# Designing a nanobody against an SRCR domain-containing protein

The target was an SRCR domain-containing protein from Percomorphaceae.

Target sequence: FSCRSSFLVWYLLRAVRLADGDNKCSGRVEVLRHDQWGTVCDHAWDLREADVVCLELGCGLAESALHGAAFGPGKGEIWLRHVQCSGHESSLTRCAVVLQTNSYCTHEDDAGVKCSGETPPLW

Starting nanobody, numbered sequentially along the chain: QVQLVESGGGLVQAGGSLRLSCAVSGRTSNIYRAGWFRQAPGKEREFVATIHAKVGGTLYADSVKGRFTISRDTAKNMVFLQMNSLKIEDTALYYCAVDPLIAGYSTRDARTYKYWGQGTQVTVSS

Structure prediction before any mutation:
Amino acid sequence: FSCRSSFLVWYLLRAVRLADGDNKCSGRVEVLRHDQWGTVCDHAWDLREADVVCLELGCGLAESALHGAAFGPGKGEIWLRHVQCSGHESSLTRCAVVLQTNSYCTHEDDAGVKCSGETPPLW
Amino acid sequence: QVQLVESGGGLVQAGGSLRLSCAVSGRTSNIYRAGWFRQAPGKEREFVATIHAKVGGTLYADSVKGRFTISRDTAKNMVFLQMNSLKIEDTALYYCAVDPLIAGYSTRDARTYKYWGQGTQVTVSS
Repeated sequence: FSCRSSFLVWYLLRAVRLADGDNKCSGRVEVLRHDQWGTVCDHAWDLREADVVCLELGCGLAESALHGAAFGPGKGEIWLRHVQCSGHESSLTRCAVVLQTNSYCTHEDDAGVKCSGETPPLW
Repeated sequence: QVQLVESGGGLVQAGGSLRLSCAVSGRTSNIYRAGWFRQAPGKEREFVATIHAKVGGTLYADSVKGRFTISRDTAKNMVFLQMNSLKIEDTALYYCAVDPLIAGYSTRDARTYKYWGQGTQVTVSS
């Protein structure tokens, strides 16, 4: 029951997932914060952010960065409203959040990705 | 500014192999993705393959999956396209392209890439 065991389990948990896509490597981007899954706003959403998501999930490079809730609107909070990645971060949650003060988003603006494909041996 | 020079094209029999090279010079530290496109006579440029300049992940057009391999040598600022099991329909002018500034929204869109080489001809004969 040590705190060290809790730290190991916590480091293995994924903080990013794809929902409601055609396969494991496509869908609406969702982020875990405060033990609640929420979505990402499509403002400033391009292939750099999409590549970070796709690579983090073992899904190769992004084929498309999708806007306008292309995989349907999500629920809950919109956790990331103006995320900006360099494109080589290890996780979407390590990217900068640059501007939030004038960003209006609803779940009609939920960001999605379509990755190049599943990486068969590593899931 | 970035300059690209392709080489390695030529005449090859169907089923054969070629390796294309792209030498990238100039401000190469800003390169995000590098890719290959091709253009057959009377057709628009079509996407062939792309590679992430730093991470090395790749993406291919369906028509070349399993036959073509894109790779890079970051120390030499080179991008390569190994083409195996060549078909007559692979005949085209092959272009190297890079996107140093803006990644865009779709990998297959040629407008995503800002800098282009002059092309190298690949001709596949029966």

All structures and binding effects described here were predicted by computer rather than measured.

## Round 1: T107L

The binder's T107, in CDR3, lay against target E63 and hydrogen bonded to the backbone of A62 and E63. Substituting leucine was predicted to be very harmful. The variant could not be placed reliably on the target. Leucine is larger and has no hydroxyl, so it probably fitted poorly beside these polar backbone groups.

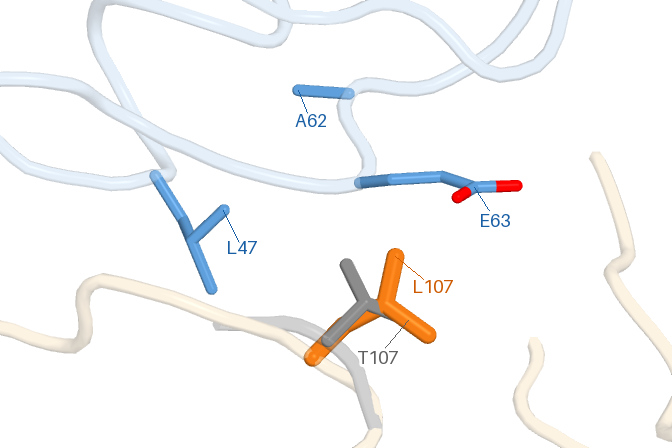
T107L near target L47, A62 and E63, with the old side chain gray, the new one orange and target residues blue. These views use one predicted model apiece and draw its polar contacts as dashes; the description keeps to bonds found in a majority of the models.

## Round 2: I51W

I51, in the binder's CDR2, had no lasting contact with the target. With tryptophan there, the design ranked far worse, and its binding position became uncertain. No lost side-chain contact explained this, although the large ring may have disturbed the nanobody's own packing.

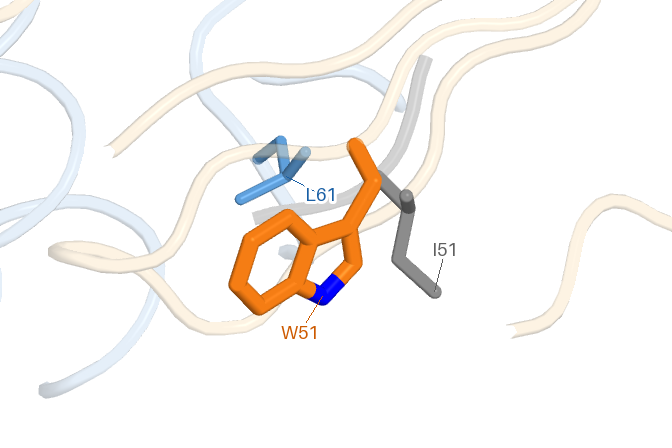
I51W near target L61, with the variant overlaid on the earlier pose.

## Round 3: Y105F

The binder's Y105, in CDR3, rested on target D46 and H67 and shared a backbone hydrogen bond with A65. Removing its hydroxyl was predicted to be harmless, but brought no gain and was not kept. F105 only grazed target L47 and A65. The contacts did not explain why so much looser a fit cost so little, but the hydroxyl appeared dispensable.

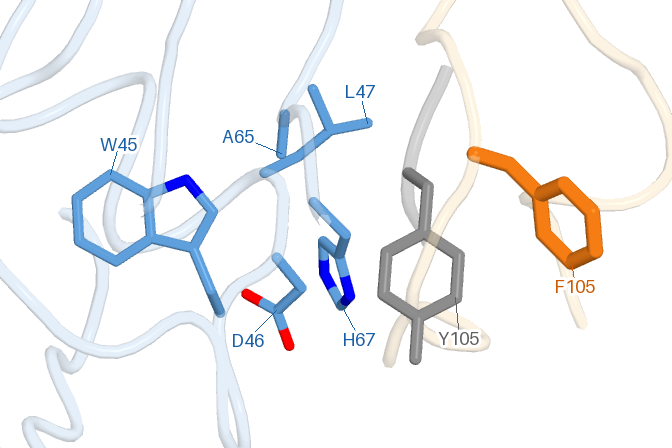
Y105F among target D46, L47, A65 and H67.

## Round 4: Y32W + S106Y + T107R

In CDR1, Y32 lay against target R48 and G87 and hydrogen bonded to D51. In CDR3, S106 brushed target L47 and E63, while T107 held the backbone of A62 and E63. The predicted effect was strongly negative.

W32 kept only the R48 contact, and Y106 met target S64. R107 formed a salt bridge with target D51 and a hydrogen bond to the A62 backbone, while the binder's R33 lost those same interactions. The new arginine may have displaced the old one, though no substitution could be blamed individually.

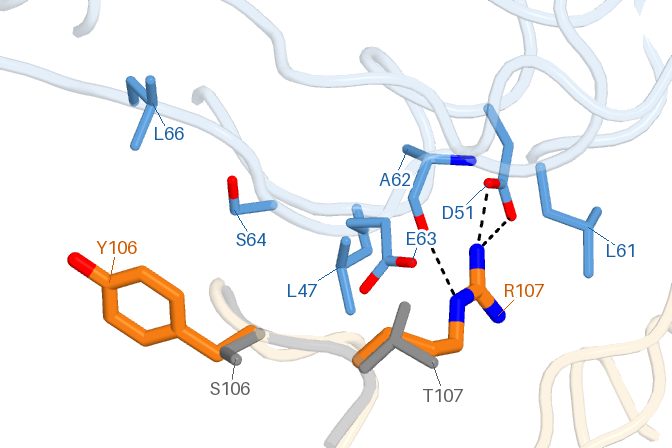
T107R and S106Y near target D51, A62, E63 and S64.

## Round 5: S106L

This round changed only the binder's S106, which lightly touched target L47 and E63. Leucine ranked far worse and left no dependable model of the complex. Such faint contacts could hardly account for that. A bulky, nonpolar side chain may have upset the shape of CDR3 between its backbone bonds at 105 and 107.

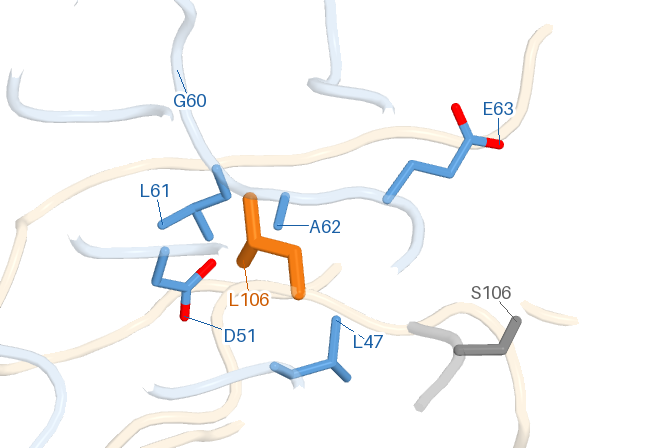
S106L near target L47, A62 and E63, with the variant overlaid on the earlier pose.

## Round 6: Y32Q + I51Y + H52F

The binder's Y32 contacted target R48, D51 and G87. In CDR2, I51 had no steady partner, and H52 leaned on target L61 and hydrogen bonded to the G87 backbone. Together the substitutions were predicted to be highly harmful, and no clear binding arrangement emerged. Losing the tyrosine ring, losing the histidine's polar atoms or enlarging residue 51 could each have contributed.

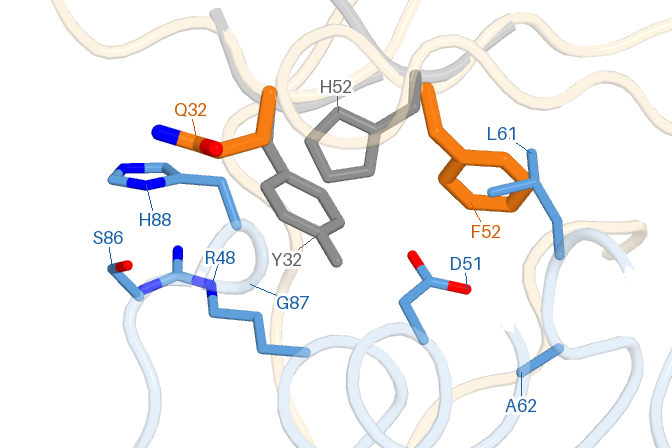
H52F and Y32Q near target R48, D51, L61 and G87, with the variant overlaid on the earlier pose.

## Round 7: A103W

A103, in the binder's CDR3, sat against R48 on a target helix. Tryptophan had a negative predicted effect. It gave up that contact and merely skimmed target A44 and D46, suggesting that the large ring found no pocket to fill.

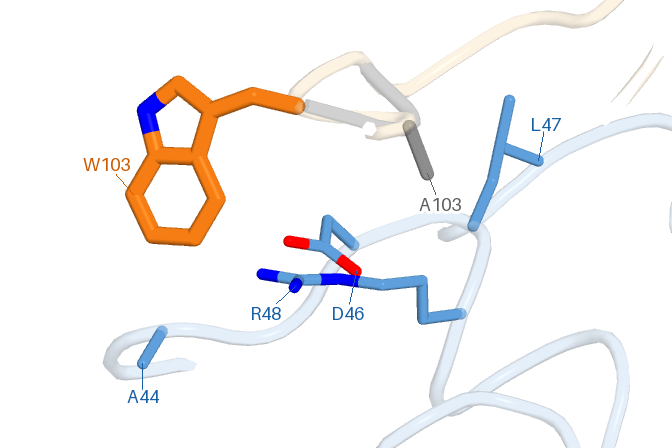
A103W near target A44, D46, L47 and R48.

## Round 8: A103F

The same alanine, resting on target R48, was replaced by phenylalanine. This was predicted to be harmless, with a rank close to the working design's, and was not adopted. F103 made only a glancing contact with target D46. Elsewhere, the binder's Y32, R33 and H52 gained packing against target D51, L61 and L55, respectively, perhaps offsetting the loss at R48.

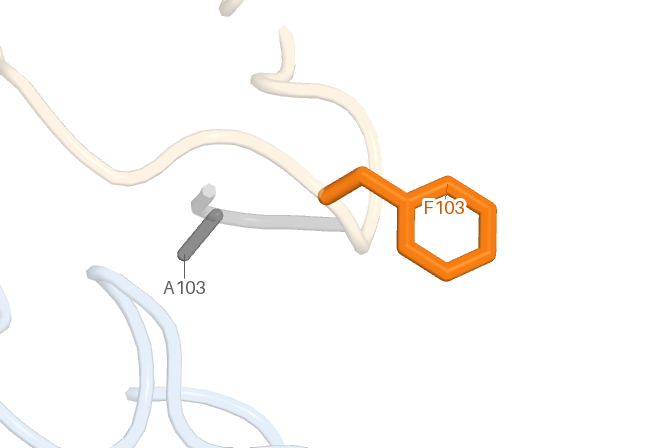
A103F, with the old binder overlaid on the new pose and no target residue close enough to draw.

## Round 9: T58L + L101W + G104K

T58 in CDR2 grazed target L61 and S116, and L101 in CDR3 grazed target R48. The binder's G104 shared a backbone hydrogen bond with target L47. The combination ranked far worse, and its placement on the target was unreliable. One possible cause was crowding by the lysine where the loop's backbone had approached the helix, but the substitutions were not tested separately.

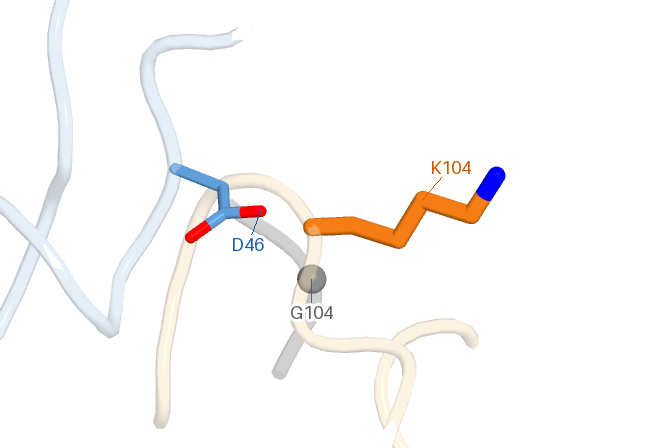
G104K near target D46.

## Round 10: R33L

R33, in the binder's CDR1, formed a salt bridge with target D51 and hydrogen bonded to the A62 backbone. Leucine was predicted to be severely harmful. It made neither interaction and scarcely reached target L47.

The binder's H52 switched its hydrogen bond from target G87 to D51. T107 gained packing on target L47 but lost its bond to A62, and the binder's L59 left target S116. The arginine thus seemed both to balance the acid and to hold neighboring contacts in place.

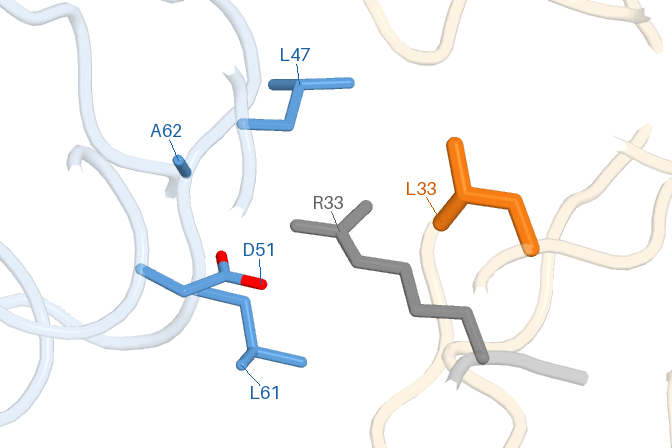
R33L among target L47, D51, L61 and A62.

## Round 11: Y32W + R33K + G57N + G104N

The binder's Y32 and R33 both engaged target D51. G57 in CDR2 brushed target L61, and G104 bonded to the backbone of target L47. The predicted effect was strongly negative, with no trustworthy pose. Lysine keeps arginine's charge but cannot reproduce its spread of hydrogen bonds. That may have mattered, as may the larger ring or the loss of either glycine.

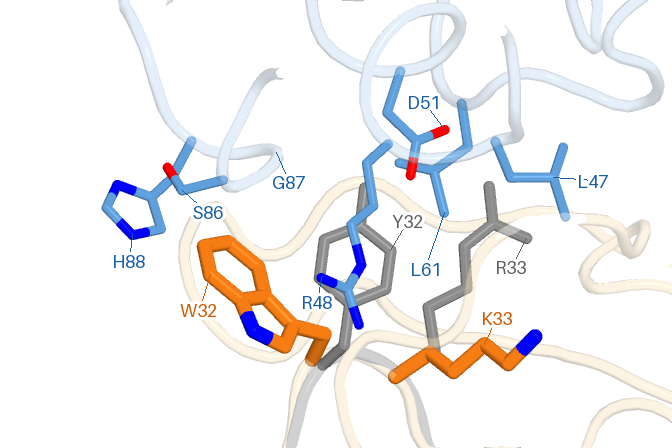
Y32W and R33K near target R48, D51, L61 and G87, with the variant overlaid on the earlier pose.

## Round 12: A103N

The binder's A103, still against target R48, was changed to asparagine. The variant ranked better and became the working design.

N103 only brushed target D46, while the binder's Y32 and R33 gained packing on target D51 and L61. Phenylalanine had produced those gains too without improving the rank, so contacts alone did not explain the result. A small polar amide may suit this charged edge better than a methyl group or an aromatic ring.

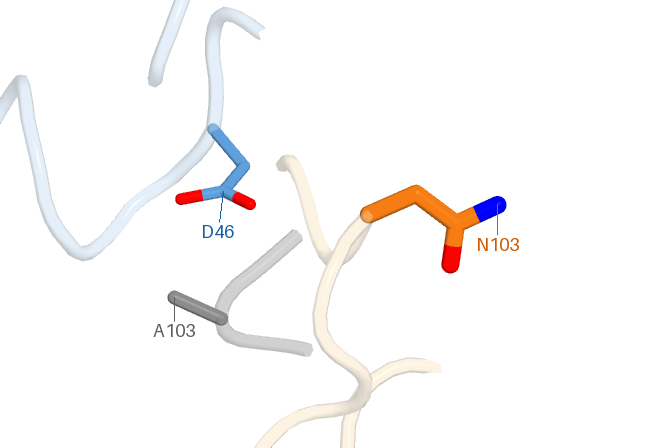
A103N near target D46, with the old binder overlaid on the new pose.

## Round 13: R33K + L59G + Y105V

The binder's R33 held target D51, L61 and A62. L59 in CDR2 spanned target L61, E63 and S116, and Y105 contacted target D46, A65 and H67. This set was predicted to be very harmful, and the complex could not be modelled with confidence. All three side chains became smaller, which plausibly weakened several parts of the interface at once.

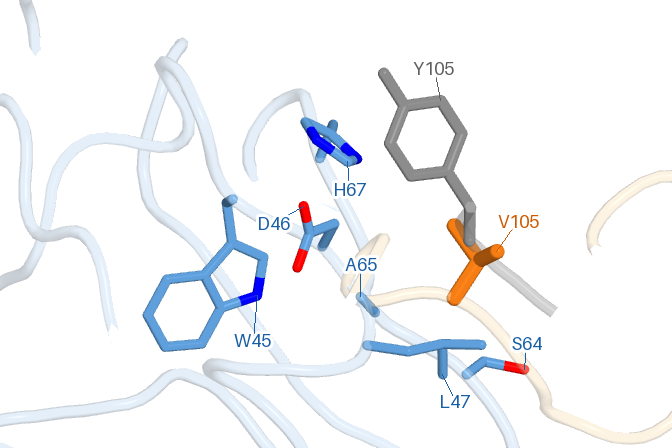
Y105V near target D46, A65 and H67, with the variant overlaid on the earlier pose.

## Round 14: G57L + T58I + Y105L

In the binder, G57 lightly touched target L61, T58 grazed L61 and E118, and Y105 lay on D46 and H67 with a backbone bond to A65. The variant ranked far worse than the working design.

Yet L105 preserved the tyrosine's contacts, L57 gained packing on target L55, L61 and T119, and I58 still brushed L61. The binder's Y32 also reached target H88. The contacts offered no explanation, although replacing the glycine may have strained CDR2.

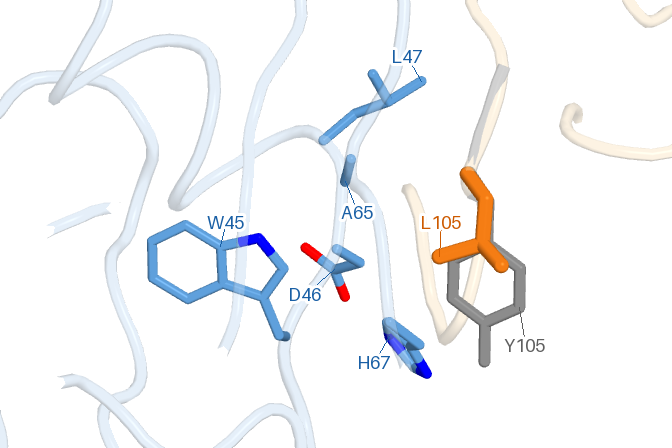
Y105L among target D46, L47, A65 and H67.

## Round 15: N30S + Y32K + T50L + S106G

Three of these binder residues made only faint contacts: N30 in CDR1 with target R48, T50 in CDR2 with L61, and S106 with L47, E63 and S64. Y32 was firmly engaged with target R48, D51 and G87. The predicted effect was heavily negative, and the binding position was unresolved. Trading the ring for a positive charge beside target R48 was a plausible cause, though not an isolated one.

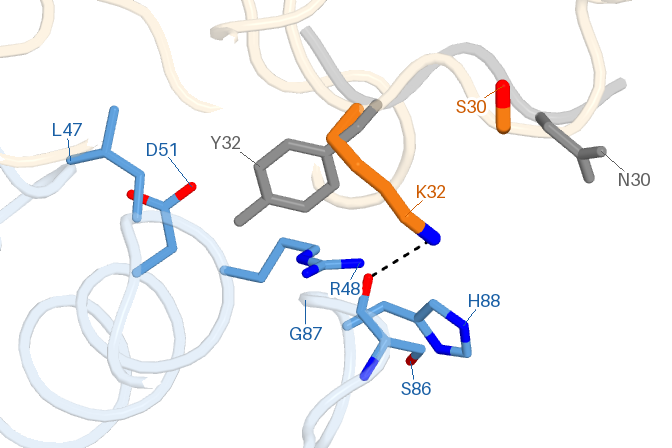
Y32K and N30S near target R48, D51, G87 and H88.

## Round 16: H52N + L101S + Y105R + S106D

The binder's H52 contacted target L61 and the G87 backbone, while L101 had no steady partner. Y105 lay on target D46 and H67 and bonded to A65, and S106 skimmed L47, E63 and S64. These substitutions were predicted to be helpful, and all four entered the working design.

R105 kept the A65 backbone bond and H67 packing, lost the D46 packing and added a hydrogen bond to H67. N52 retained only L61, S101 remained free of the target, and D106 made the same light contacts as serine. The binder's Y32 gained target H88, and T107 gained a hydrogen bond to the E63 backbone. Arginine's ability to both pack and donate hydrogen bonds may have helped, but the credit belonged to the set.

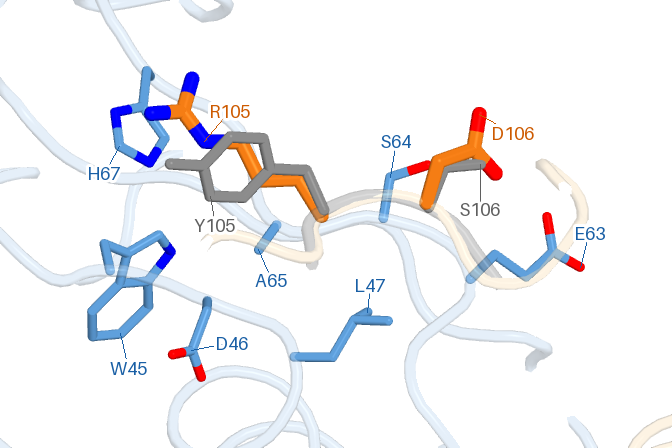
Y105R and S106D near target D46, E63, S64, A65 and H67.

## Round 17: V55L + D99L + R108F

V55 in the binder's CDR2 now only grazed the target's L55. In CDR3, D99 brushed target R48, and R108 formed a salt bridge with target E63. The variant ranked better, so all three substitutions were carried forward.

The binder's new L55 rested on target H88, which Y32 released. L99 lightly touched target L47, F108 lay against E63, and S101 gained a hydrogen bond to R48 involving the backbone. The salt bridge was evidently dispensable in this combination. Added nonpolar packing may have outweighed it, though the individual contributions were unknown.

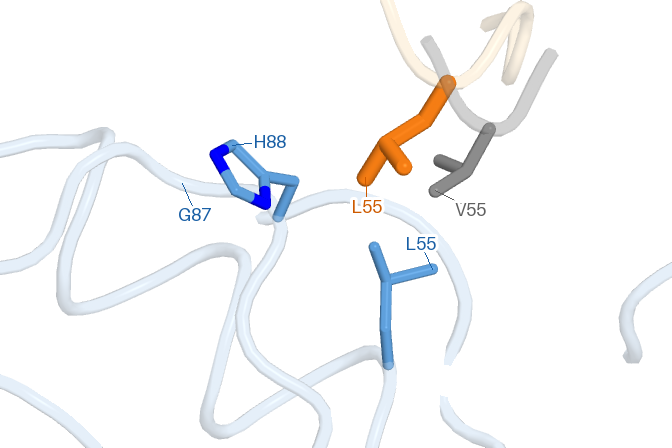
The binder's V55L near target L55, G87 and H88.

## Round 18: N52R + G104A + T107V + F108V

The binder's N52 lay on target L61, and G104 bonded to the L47 backbone. T107 hydrogen bonded to target A62 and E63, and F108 covered E63. The combination was predicted to be very harmful and was not kept.

R52 added a salt bridge to target D51 and a bond to the G87 backbone, while A104 preserved the L47 bond. V107 packed on target L47 and E63 and kept its backbone bond, but lost the hydroxyl's hydrogen bonds. V108 had no steady contact. The binder's Y32 shifted from target G87 to L47, and K54 left H88. These losses probably outweighed the extra salt bridge.

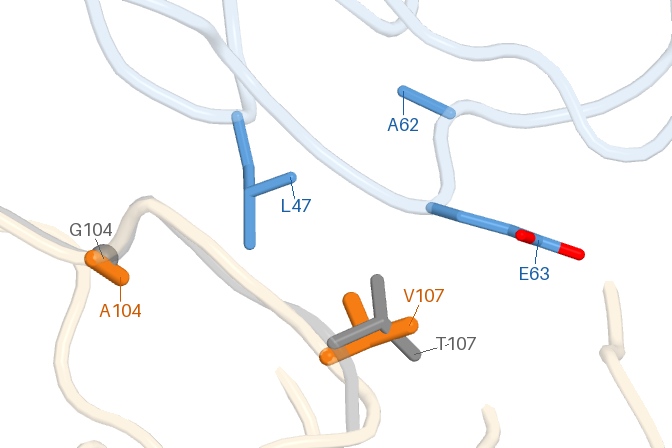
T107V and G104A near target L47, A62 and E63.

## The final design

The best design came from round 17 and carried H52N + V55L + D99L + L101S + A103N + Y105R + S106D + R108F. It ranked far better than the start, and its interface was predicted with confidence.

Final sequence: QVQLVESGGGLVQAGGSLRLSCAVSGRTSNIYRAGWFRQAPGKEREFVATINAKLGGTLYADSVKGRFTISRDTAKNMVFLQMNSLKIEDTALYYCAVLPSINGRDTFDARTYKYWGQGTQVTVSS

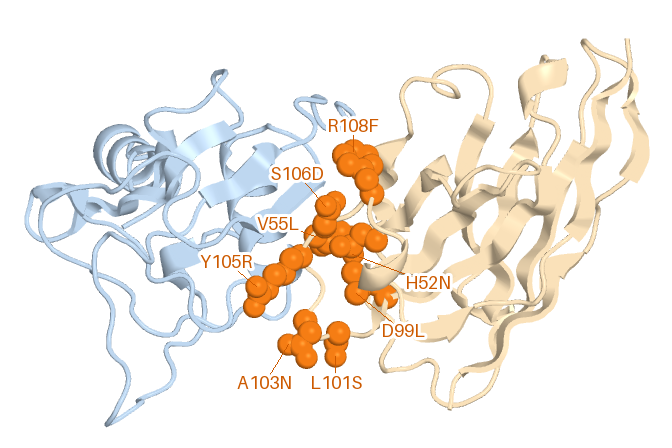
The whole final complex, with the target pale blue, the binder pale orange and side chains that differ from the start as orange spheres.

## What this target wants from a binder

The predictions favored arginine at binder position 33, linking target D51 to the A62 backbone, and threonine at 107, hydrogen bonding along A62 and E63. Single substitutions to leucine supported both choices. Tyrosine at 32, against target R48, D51 and G87, and glycine at 104, against L47, also appeared worth keeping, although they were only changed in combinations.

Around this core, the favored CDR3 had small polar residues at 101, 103 and 106, arginine at 105 against target H67, and phenylalanine at 108 over E63. Its backbone bonded to target L47, E63 and A65. In CDR2, N52 and L59 covered target L61, while K54 and the binder's L55 met target H88. Of the substitutions kept, only A103N was tested alone.

The predictions disfavored bulky hydrophobic replacements at binder positions 51 and 106, and tryptophan at 103. Extra contacts were no guarantee of progress: both designs that brought a second arginine to target D51 ranked far worse, as did the one that added leucine packing at binder position 57.